The target is a KH domain-containing protein from an unclassified Campylobacter: MVKEFIFTYAKTIAANPERLEIFVEEKENNLIDIVIMATKIDAGRLIGKSGKIITAIKTIAVNHKNTQKLNYKITVKTFDE

The starting binder is an antibody Fv: VH: QVQLQESGPGLVAPSQSLSITCTVSGFPDGVPGLNWVRQPPGKGLEWLGMIANSEFIRYNSALKSRLSISKDNSKSQVFLKMNSLHTDDTARYYCARTEQQALAYWGQGTTLTVSS VL: DIVLTQSPASLSASVGETVTITCRASGNISFELAWYQQKQGKSPQLLVYYASNLADGVPSRFSGSGSGTQYSLKINSLQPDDFGSYYCQHGGTIPYTFGGGTKLEIK

The two are predicted to dock like this:
Amino acid sequence: MVKEFIFTYAKTIAANPERLEIFVEEKENNLIDIVIMATKIDAGRLIGKSGKIITAIKTIAVNHKNTQKLNYKITVKTFDE
Amino acid sequence: QVQLQESGPGLVAPSQSLSITCTVSGFPDGVPGLNWVRQPPGKGLEWLGMIANSEFIRYNSALKSRLSISKDNSKSQVFLKMNSLHTDDTARYYCARTEQQALAYWGQGTTLTVSS
Amino acid sequence: DIVLTQSPASLSASVGETVTITCRASGNISFELAWYQQKQGKSPQLLVYYASNLADGVPSRFSGSGSGTQYSLKINSLQPDDFGSYYCQHGGTIPYTFGGGTKLEIK
């Protein structure tokens, strides 16, 4: 599943992988809304310099859905907000 | 290590409002994503909602109009508010933390009785 | 919302027997099902996550299985400490939902 690949990848990047949380909602029009919750430090790691890490995560989602018409919205948020 | 403790008013009259507090310890970087679950006496578990941060809050669709969940990171607390109480809202109320896509940590729960 | 139907609603069995509790989902939940044990007067405790993974400290006589819309919790060689209520729960997508519960009584 895309969410499992994304969460596994995020855990390899995080300094505190035990603090990561993932939430998934199925929206209308085949939209899957994925939110990764992290500490402030790990949110920075997951976004990466100039957004390179979050862009890689989004690319995994796009490449994994080759036969299904699912659209993914992937967001990283912190517990402080 | 991880501890969740619910506290609430115990007894409330119908049509009044409820506020229950979940106090969280073991998380130095802010309060984690938490869920509220209730259990009427002798009955099953019902998920009420969750909060991950101030912009990510979700509710049980049947109860959404009466529920409000918020948190205060400075106090390490999460709040459940419920309006327009009925006797059917009599239940034990739990806060619980998701880990590995399951509710891995539960508080002891606090009992709310809605009665005149 | 995913509706979970547990069966049986109640069950009596003797120490040493093997029992199976089932949970049927109203839609495909792709293994994202948890099982909880709740003893009288206590909070629920996680037994199984992702359909088949035992939580830390749970005896190996518990096992979860299933796929798609049908899942089971099996308890081999029942012990007196196993009586109580059992709930399945869908935790894959919001909103989360619980099954109606199964009360297990030891004879």

Numbering is sequential along each chain. Binder residues are marked VH or VL, and unmarked residues belong to the target. All effects on binding are estimated from modeled structures, and none has been tested experimentally.

The site centers on target strands that expose hydrophobic Phe23, Val35 and Met37. Around them lie charged residues, including Lys3, Arg19, Glu21 and Glu25, and the tail from Phe79 to Glu81. Each mutant is compared with the parent sequence, the best design so far.

Do VH Pro32Phe and VH Arg58Asn leave predicted binding better or worse than in the parent sequence?

Result: Far worse. VH Arg58 in CDR-H2 forms a salt bridge with Glu25, which a short, neutral asparagine cannot reproduce, while VH Pro32 in CDR-H1 only grazes Glu21 and Phe79. The mutant cannot be placed reliably on the target, so either lost charge or added bulk could be responsible.

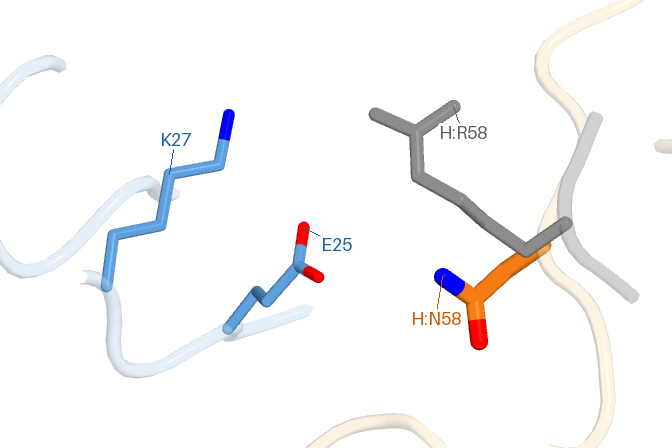
VH Arg58Asn is shown with the old side chain gray, the new one orange, and target Glu25 and Lys27 blue. Throughout, dashed lines are the polar contacts of just the one model drawn; a bond that most other predictions lack is treated as absent in the text.

Which direction does modeled binding move with VH Phe56Gly and VL Tyr96Asn?

Result: Sharply downward. VH Phe56 in CDR-H2 covers Phe23, Val35 and Met37, whereas VL Tyr96 in CDR-L3 merely brushes Phe23. No dependable complex emerges, but stripping the ring from that hydrophobic patch seems the likelier cause.

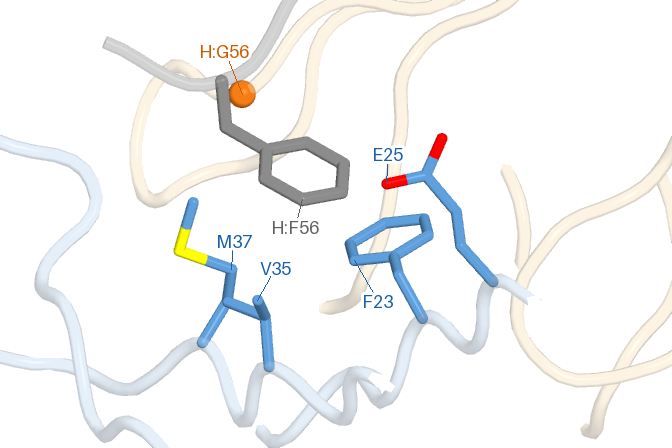
VH Phe56Gly is overlaid on the parent pose beside target Phe23, Glu25, Val35 and Met37.

Compared with the parent sequence, does the mutant with VH Phe27Trp and VL Ile94Ala have improved predicted binding?

Result: No, it declines greatly. VH Phe27 in CDR-H1 rests against Arg19. VL Ile94 in CDR-L3 lies against Phe23 and Glu25 and pairs its backbone with that of Val24. Alanine offers less packing surface and tryptophan needs more room, though the mutant's pose is too uncertain to confirm either explanation.

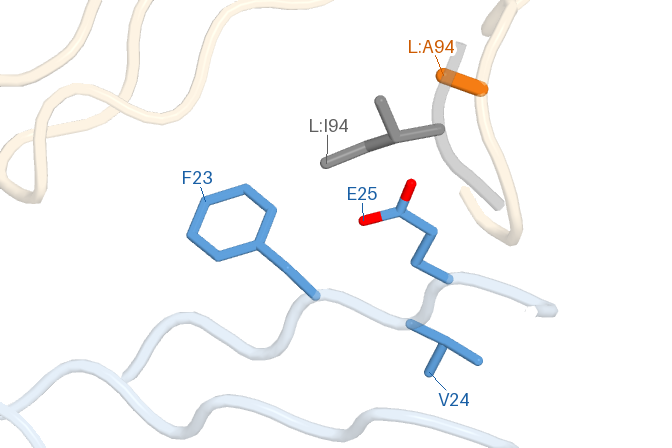
VL Ile94Ala appears with target Phe23, Val24 and Glu25.

Should the pairing of VH Gly33Trp and VH Arg58Ile be avoided?

Result: Yes, predicted binding drops steeply. VH Gly33 in CDR-H1 hydrogen-bonds to Glu21 through its backbone, an approach that tryptophan might obstruct. Isoleucine, like asparagine earlier, cannot make the salt bridge to Glu25. The mutant has no reliable pose, and neither edit is isolated.

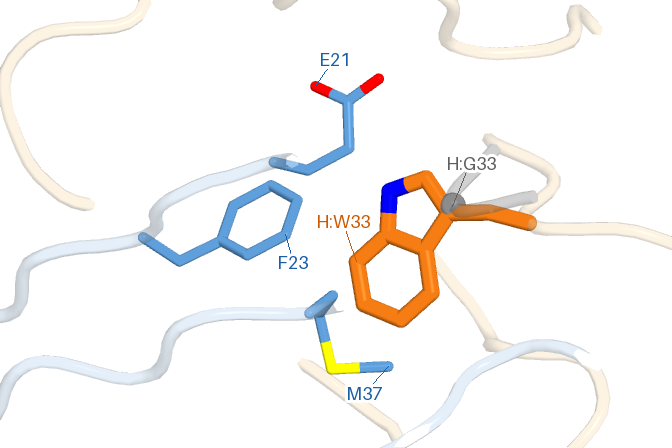
VH Gly33Trp appears with target Glu21, Phe23 and Met37.

Do VH Asp29Ser and VH Phe56Pro leave modeled binding intact?

Result: No, they impair it severely. VH Asp29 in CDR-H1 forms a salt bridge with Arg19, whereas serine only skims Asp80. Proline keeps contact with Val35 but loses Phe23 and Met37, again suggesting that this patch needs broad coverage.

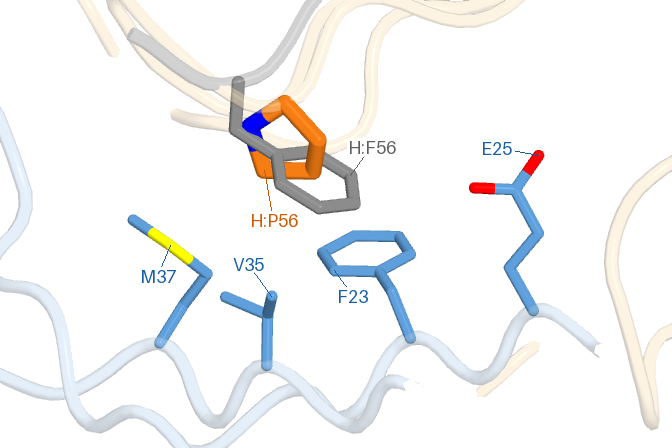
VH Phe56Pro appears with target Phe23, Glu25, Val35 and Met37.

Relative to the parent sequence, would VH Asp29Leu and VH Asn53Met be expected to raise or lower binding?

Result: Neither; it would likely stay about the same. Leucine gives up the Arg19 salt bridge. In CDR-H2, methionine retains Met37 but exchanges Glu81 contact and a hydrogen bond to the Thr78 backbone for packing against Lys77. The bridge looks dispensable, which points to proline as the previous mutant's main problem.

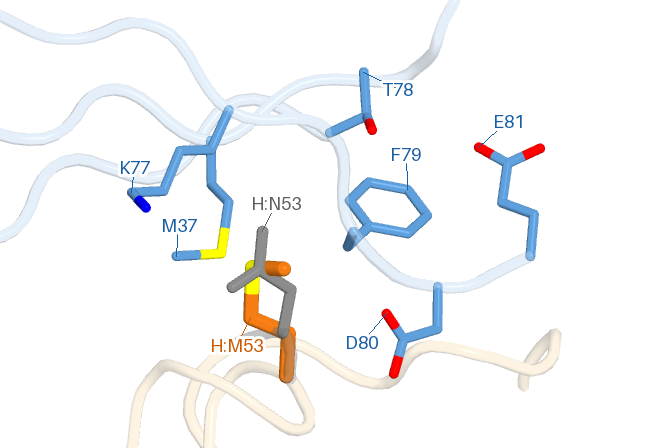
VH Asn53Met appears with target Met37 and Lys77 through Glu81.

Is predicted binding better or worse with VH Phe56Val and VL Gly92Trp?

Result: Much worse. Valine is hydrophobic but probably too small to span the patch around Phe23. Tryptophan adds bulk in CDR-L3, where the backbone of VL Gly92 hydrogen-bonds to Lys3. With no trustworthy pose, either edit may be at fault. The starting design remains the parent sequence.

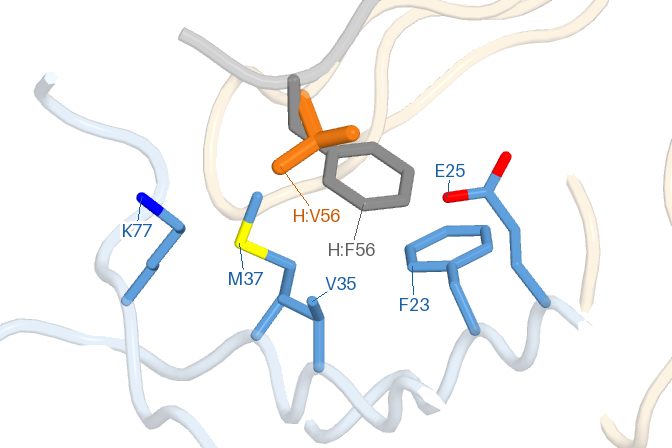
VH Phe56Val is overlaid on the parent pose beside target Phe23, Glu25, Val35, Met37 and Lys77.

Which way does computed binding move with VH Val31Gly and VL Ser30Gly?

Result: Upward. Both positions make only glancing contact before and after: the first, in CDR-H1, with Phe79 and now Arg19, and the second, in CDR-L1, with Met1 and now Glu4. Elsewhere, VH Pro32 settles against Arg19, VH Ala52 meets Phe79, and the VH Ser54 backbone bonds to Asp80, although VH Arg97 loses its salt bridge to Glu21. Glycine's flexibility may let the loops adjust. Both edits enter the parent sequence.

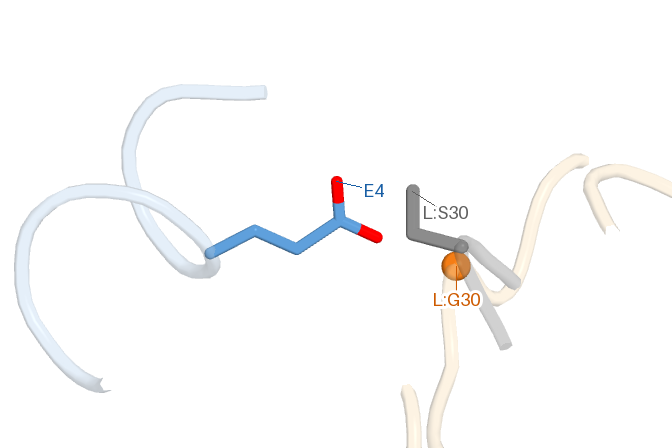
VL Ser30Gly appears near target Glu4, with the old binder overlaid on the new pose.

Does the mutant with VH Asp29Ile and VL Gly92Ser improve on the parent sequence's predicted binding?

Result: No, it is on a par. VH Asp29 by now has no steady partner, and isoleucine reaches Glu81. Serine preserves the backbone bond to Lys3. CDR-H3 loses some packing against Glu18 and Glu21, perhaps offsetting the gain, and neither edit is kept.

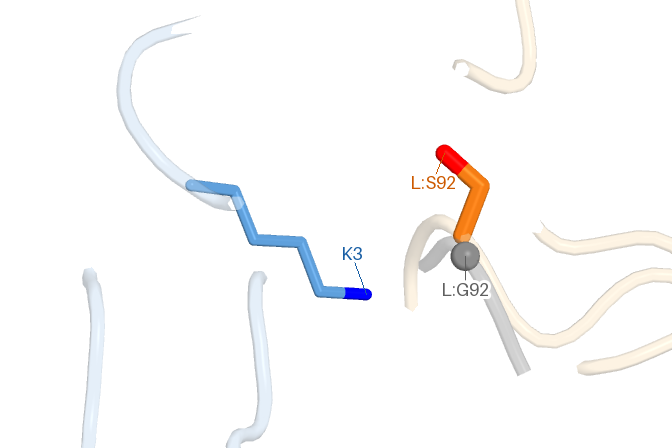
VL Gly92Ser appears with target Lys3.

Should VH Gly31Val together with VH Pro32Glu be avoided?

Result: Not necessarily; the pair is predicted to be neutral. The restored valine makes no lasting contact. Glutamate replaces proline's packing against Arg19 with a salt bridge and also leans on Phe79. Polar contacts to Glu21 and Asp80 disappear elsewhere, possibly canceling the benefit. The parent sequence stands.

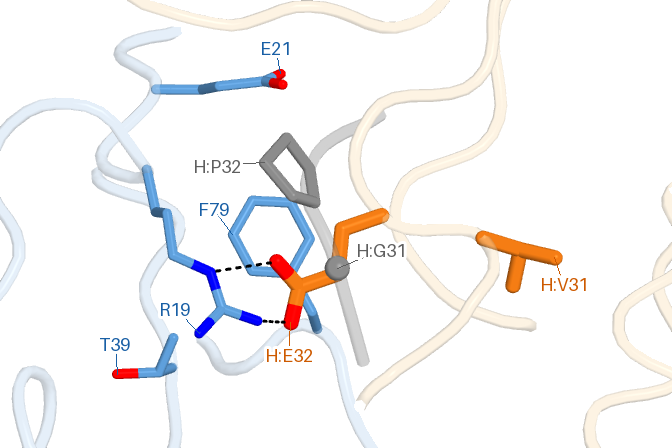
VH Pro32Glu and VH Gly31Val appear with target Arg19, Glu21, Thr39 and Phe79.

Do VH Ala52Asn and VL Gly92Val leave predicted binding intact?

Result: No, they weaken it greatly. VH Ala52 in CDR-H2 nestles against Phe23, Met37 and Phe79, while asparagine only brushes Glu21, Met37 and Phe79. Valine keeps the backbone bond to Lys3, but the binder shifts on the target. A short polar side chain may suit this greasy spot poorly, or the branched valine may strain its loop.

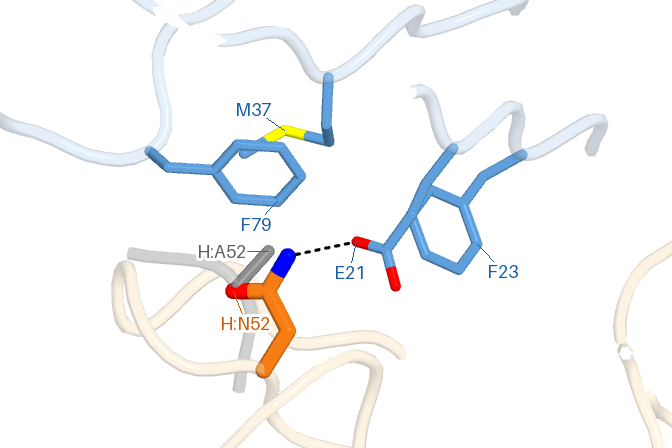
VH Ala52Asn appears with target Glu21, Phe23, Met37 and Phe79.

Would VH Ser54Lys and VL Thr93Ile be expected to raise or lower binding relative to the parent sequence?

Result: Raise it, most likely. In CDR-H2, lysine keeps the backbone bond to Asp80, and its charge may complement the acidic tail, although no salt bridge appears. In CDR-L3, isoleucine retains threonine's contact with Val24 and adds Glu26. CDR-L1 also gains contacts with Met1 and Lys3. The edits' contributions cannot be separated, and both carry forward.

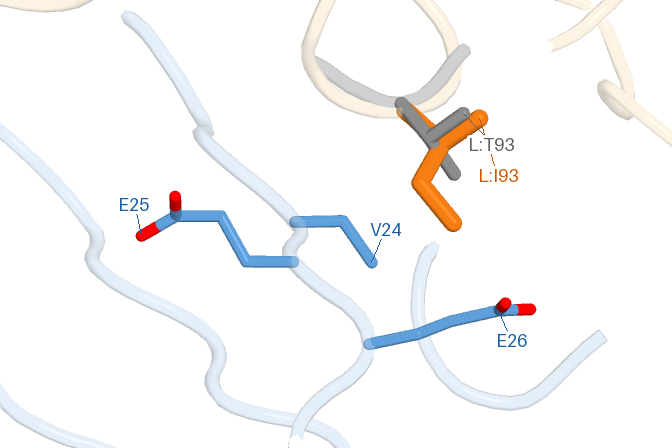
VL Thr93Ile appears with target Val24, Glu25 and Glu26.

Do VH Ala52Lys and VL Tyr96Ile leave modeled binding better or worse?

Result: Better. Lysine keeps alanine's contacts with Phe23, Met37 and Phe79 and adds a salt bridge to Glu21. Unlike asparagine, it can lay a hydrocarbon stem across the patch and deliver a charge beyond it, a plausible source of the gain. Isoleucine, like the tyrosine it replaces, only skims Phe23 but could help indirectly. Nearby, VL Gly92 gains a backbone bond with Val24, while VL Ile93 leaves Val24 and Glu26. Both edits join the parent sequence.

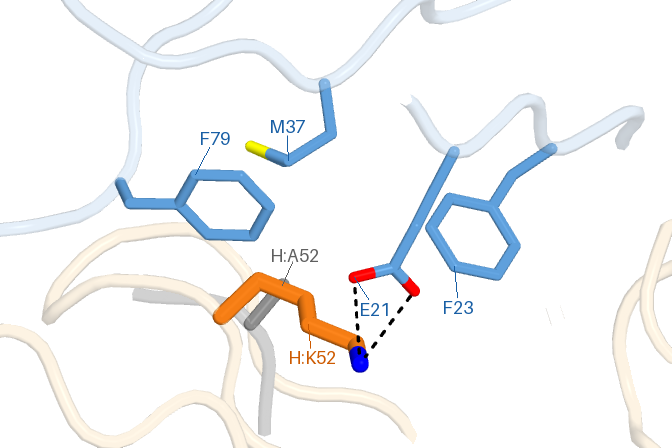
VH Ala52Lys appears with target Glu21, Phe23, Met37 and Phe79.

Which direction does predicted binding move with VH Gln100Asn and VL Ile96Val?

Result: Nowhere; it stays roughly flat. In CDR-H3, asparagine preserves both the packing and the backbone pairing with Glu18, so glutamine's extra length seems unnecessary. Valine gives up only a faint touch on Phe23. Neither edit is kept.

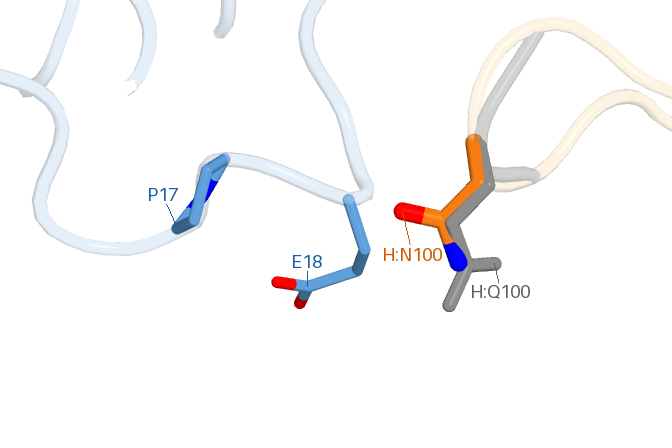
VH Gln100Asn appears with target Pro17 and Glu18.

Compared with the parent sequence, do VH Lys54Arg and VH Glu99Asp improve computed binding?

Result: No, it is about equal. Arginine keeps the positive charge and the backbone bond to Asp80, and in CDR-H3 either acid scarcely reaches Glu18. The parent sequence is unchanged.

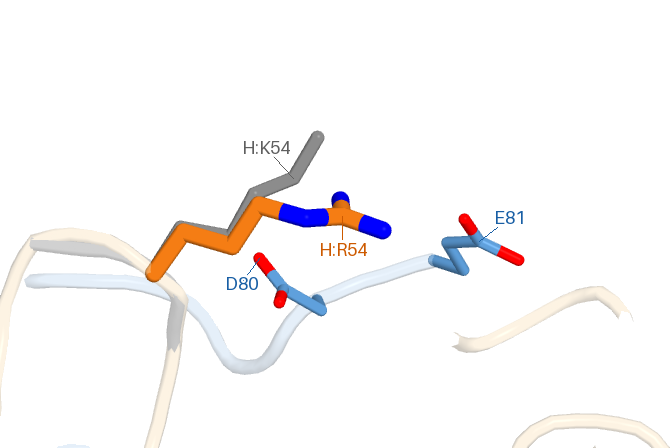
VH Lys54Arg appears with target Asp80 and Glu81.

The best design overall carries VH Val31Gly, VH Ala52Lys, VH Ser54Lys, VL Ser30Gly, VL Thr93Ile and VL Tyr96Ile. Its interface is modeled with confidence, and it is predicted to bind far better than the start.

Its sequence is: VH: QVQLQESGPGLVAPSQSLSITCTVSGFPDGGPGLNWVRQPPGKGLEWLGMIKNKEFIRYNSALKSRLSISKDNSKSQVFLKMNSLHTDDTARYYCARTEQQALAYWGQGTTLTVSS VL: DIVLTQSPASLSASVGETVTITCRASGNIGFELAWYQQKQGKSPQLLVYYASNLADGVPSRFSGSGSGTQYSLKINSLQPDDFGSYYCQHGGIIPITFGGGTKLEIK

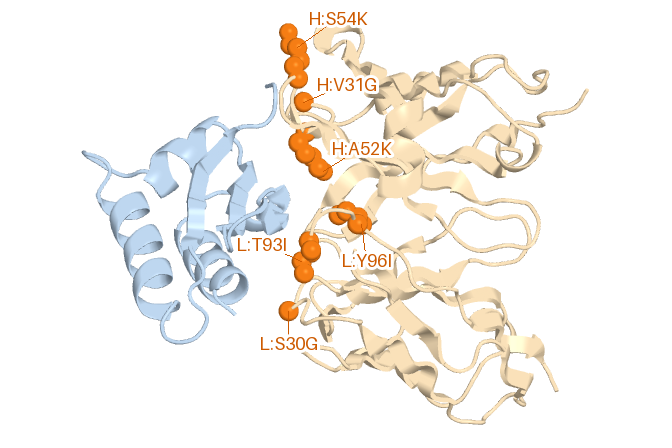
The final complex shows the target in pale blue and the binder in pale orange, with side chains that differ from the start as orange spheres.

What, then, does this target want? The predictions favor covering its hydrophobic patch with an aromatic ring at VH 56 and a long lysine at VH 52 that also reaches Glu21. They favor keeping VH Arg58 against Glu25 and VL Ile94 against Phe23, with the CDR-L3 backbone bonded to Val24. At the rim, they favor glycines at VH 31 and VL 30, and a positive residue at VH 54 together with isoleucine at VL 93, while VH 29 tolerates variety.

Because the edits come in pairs, these preferences are inferences. The predictions argue against shrinking VH Phe56 or VL Ile94, removing the charge of VH Arg58, placing a short polar residue at VH 52, and crowding VH 33 or VL 92 with large or branched side chains.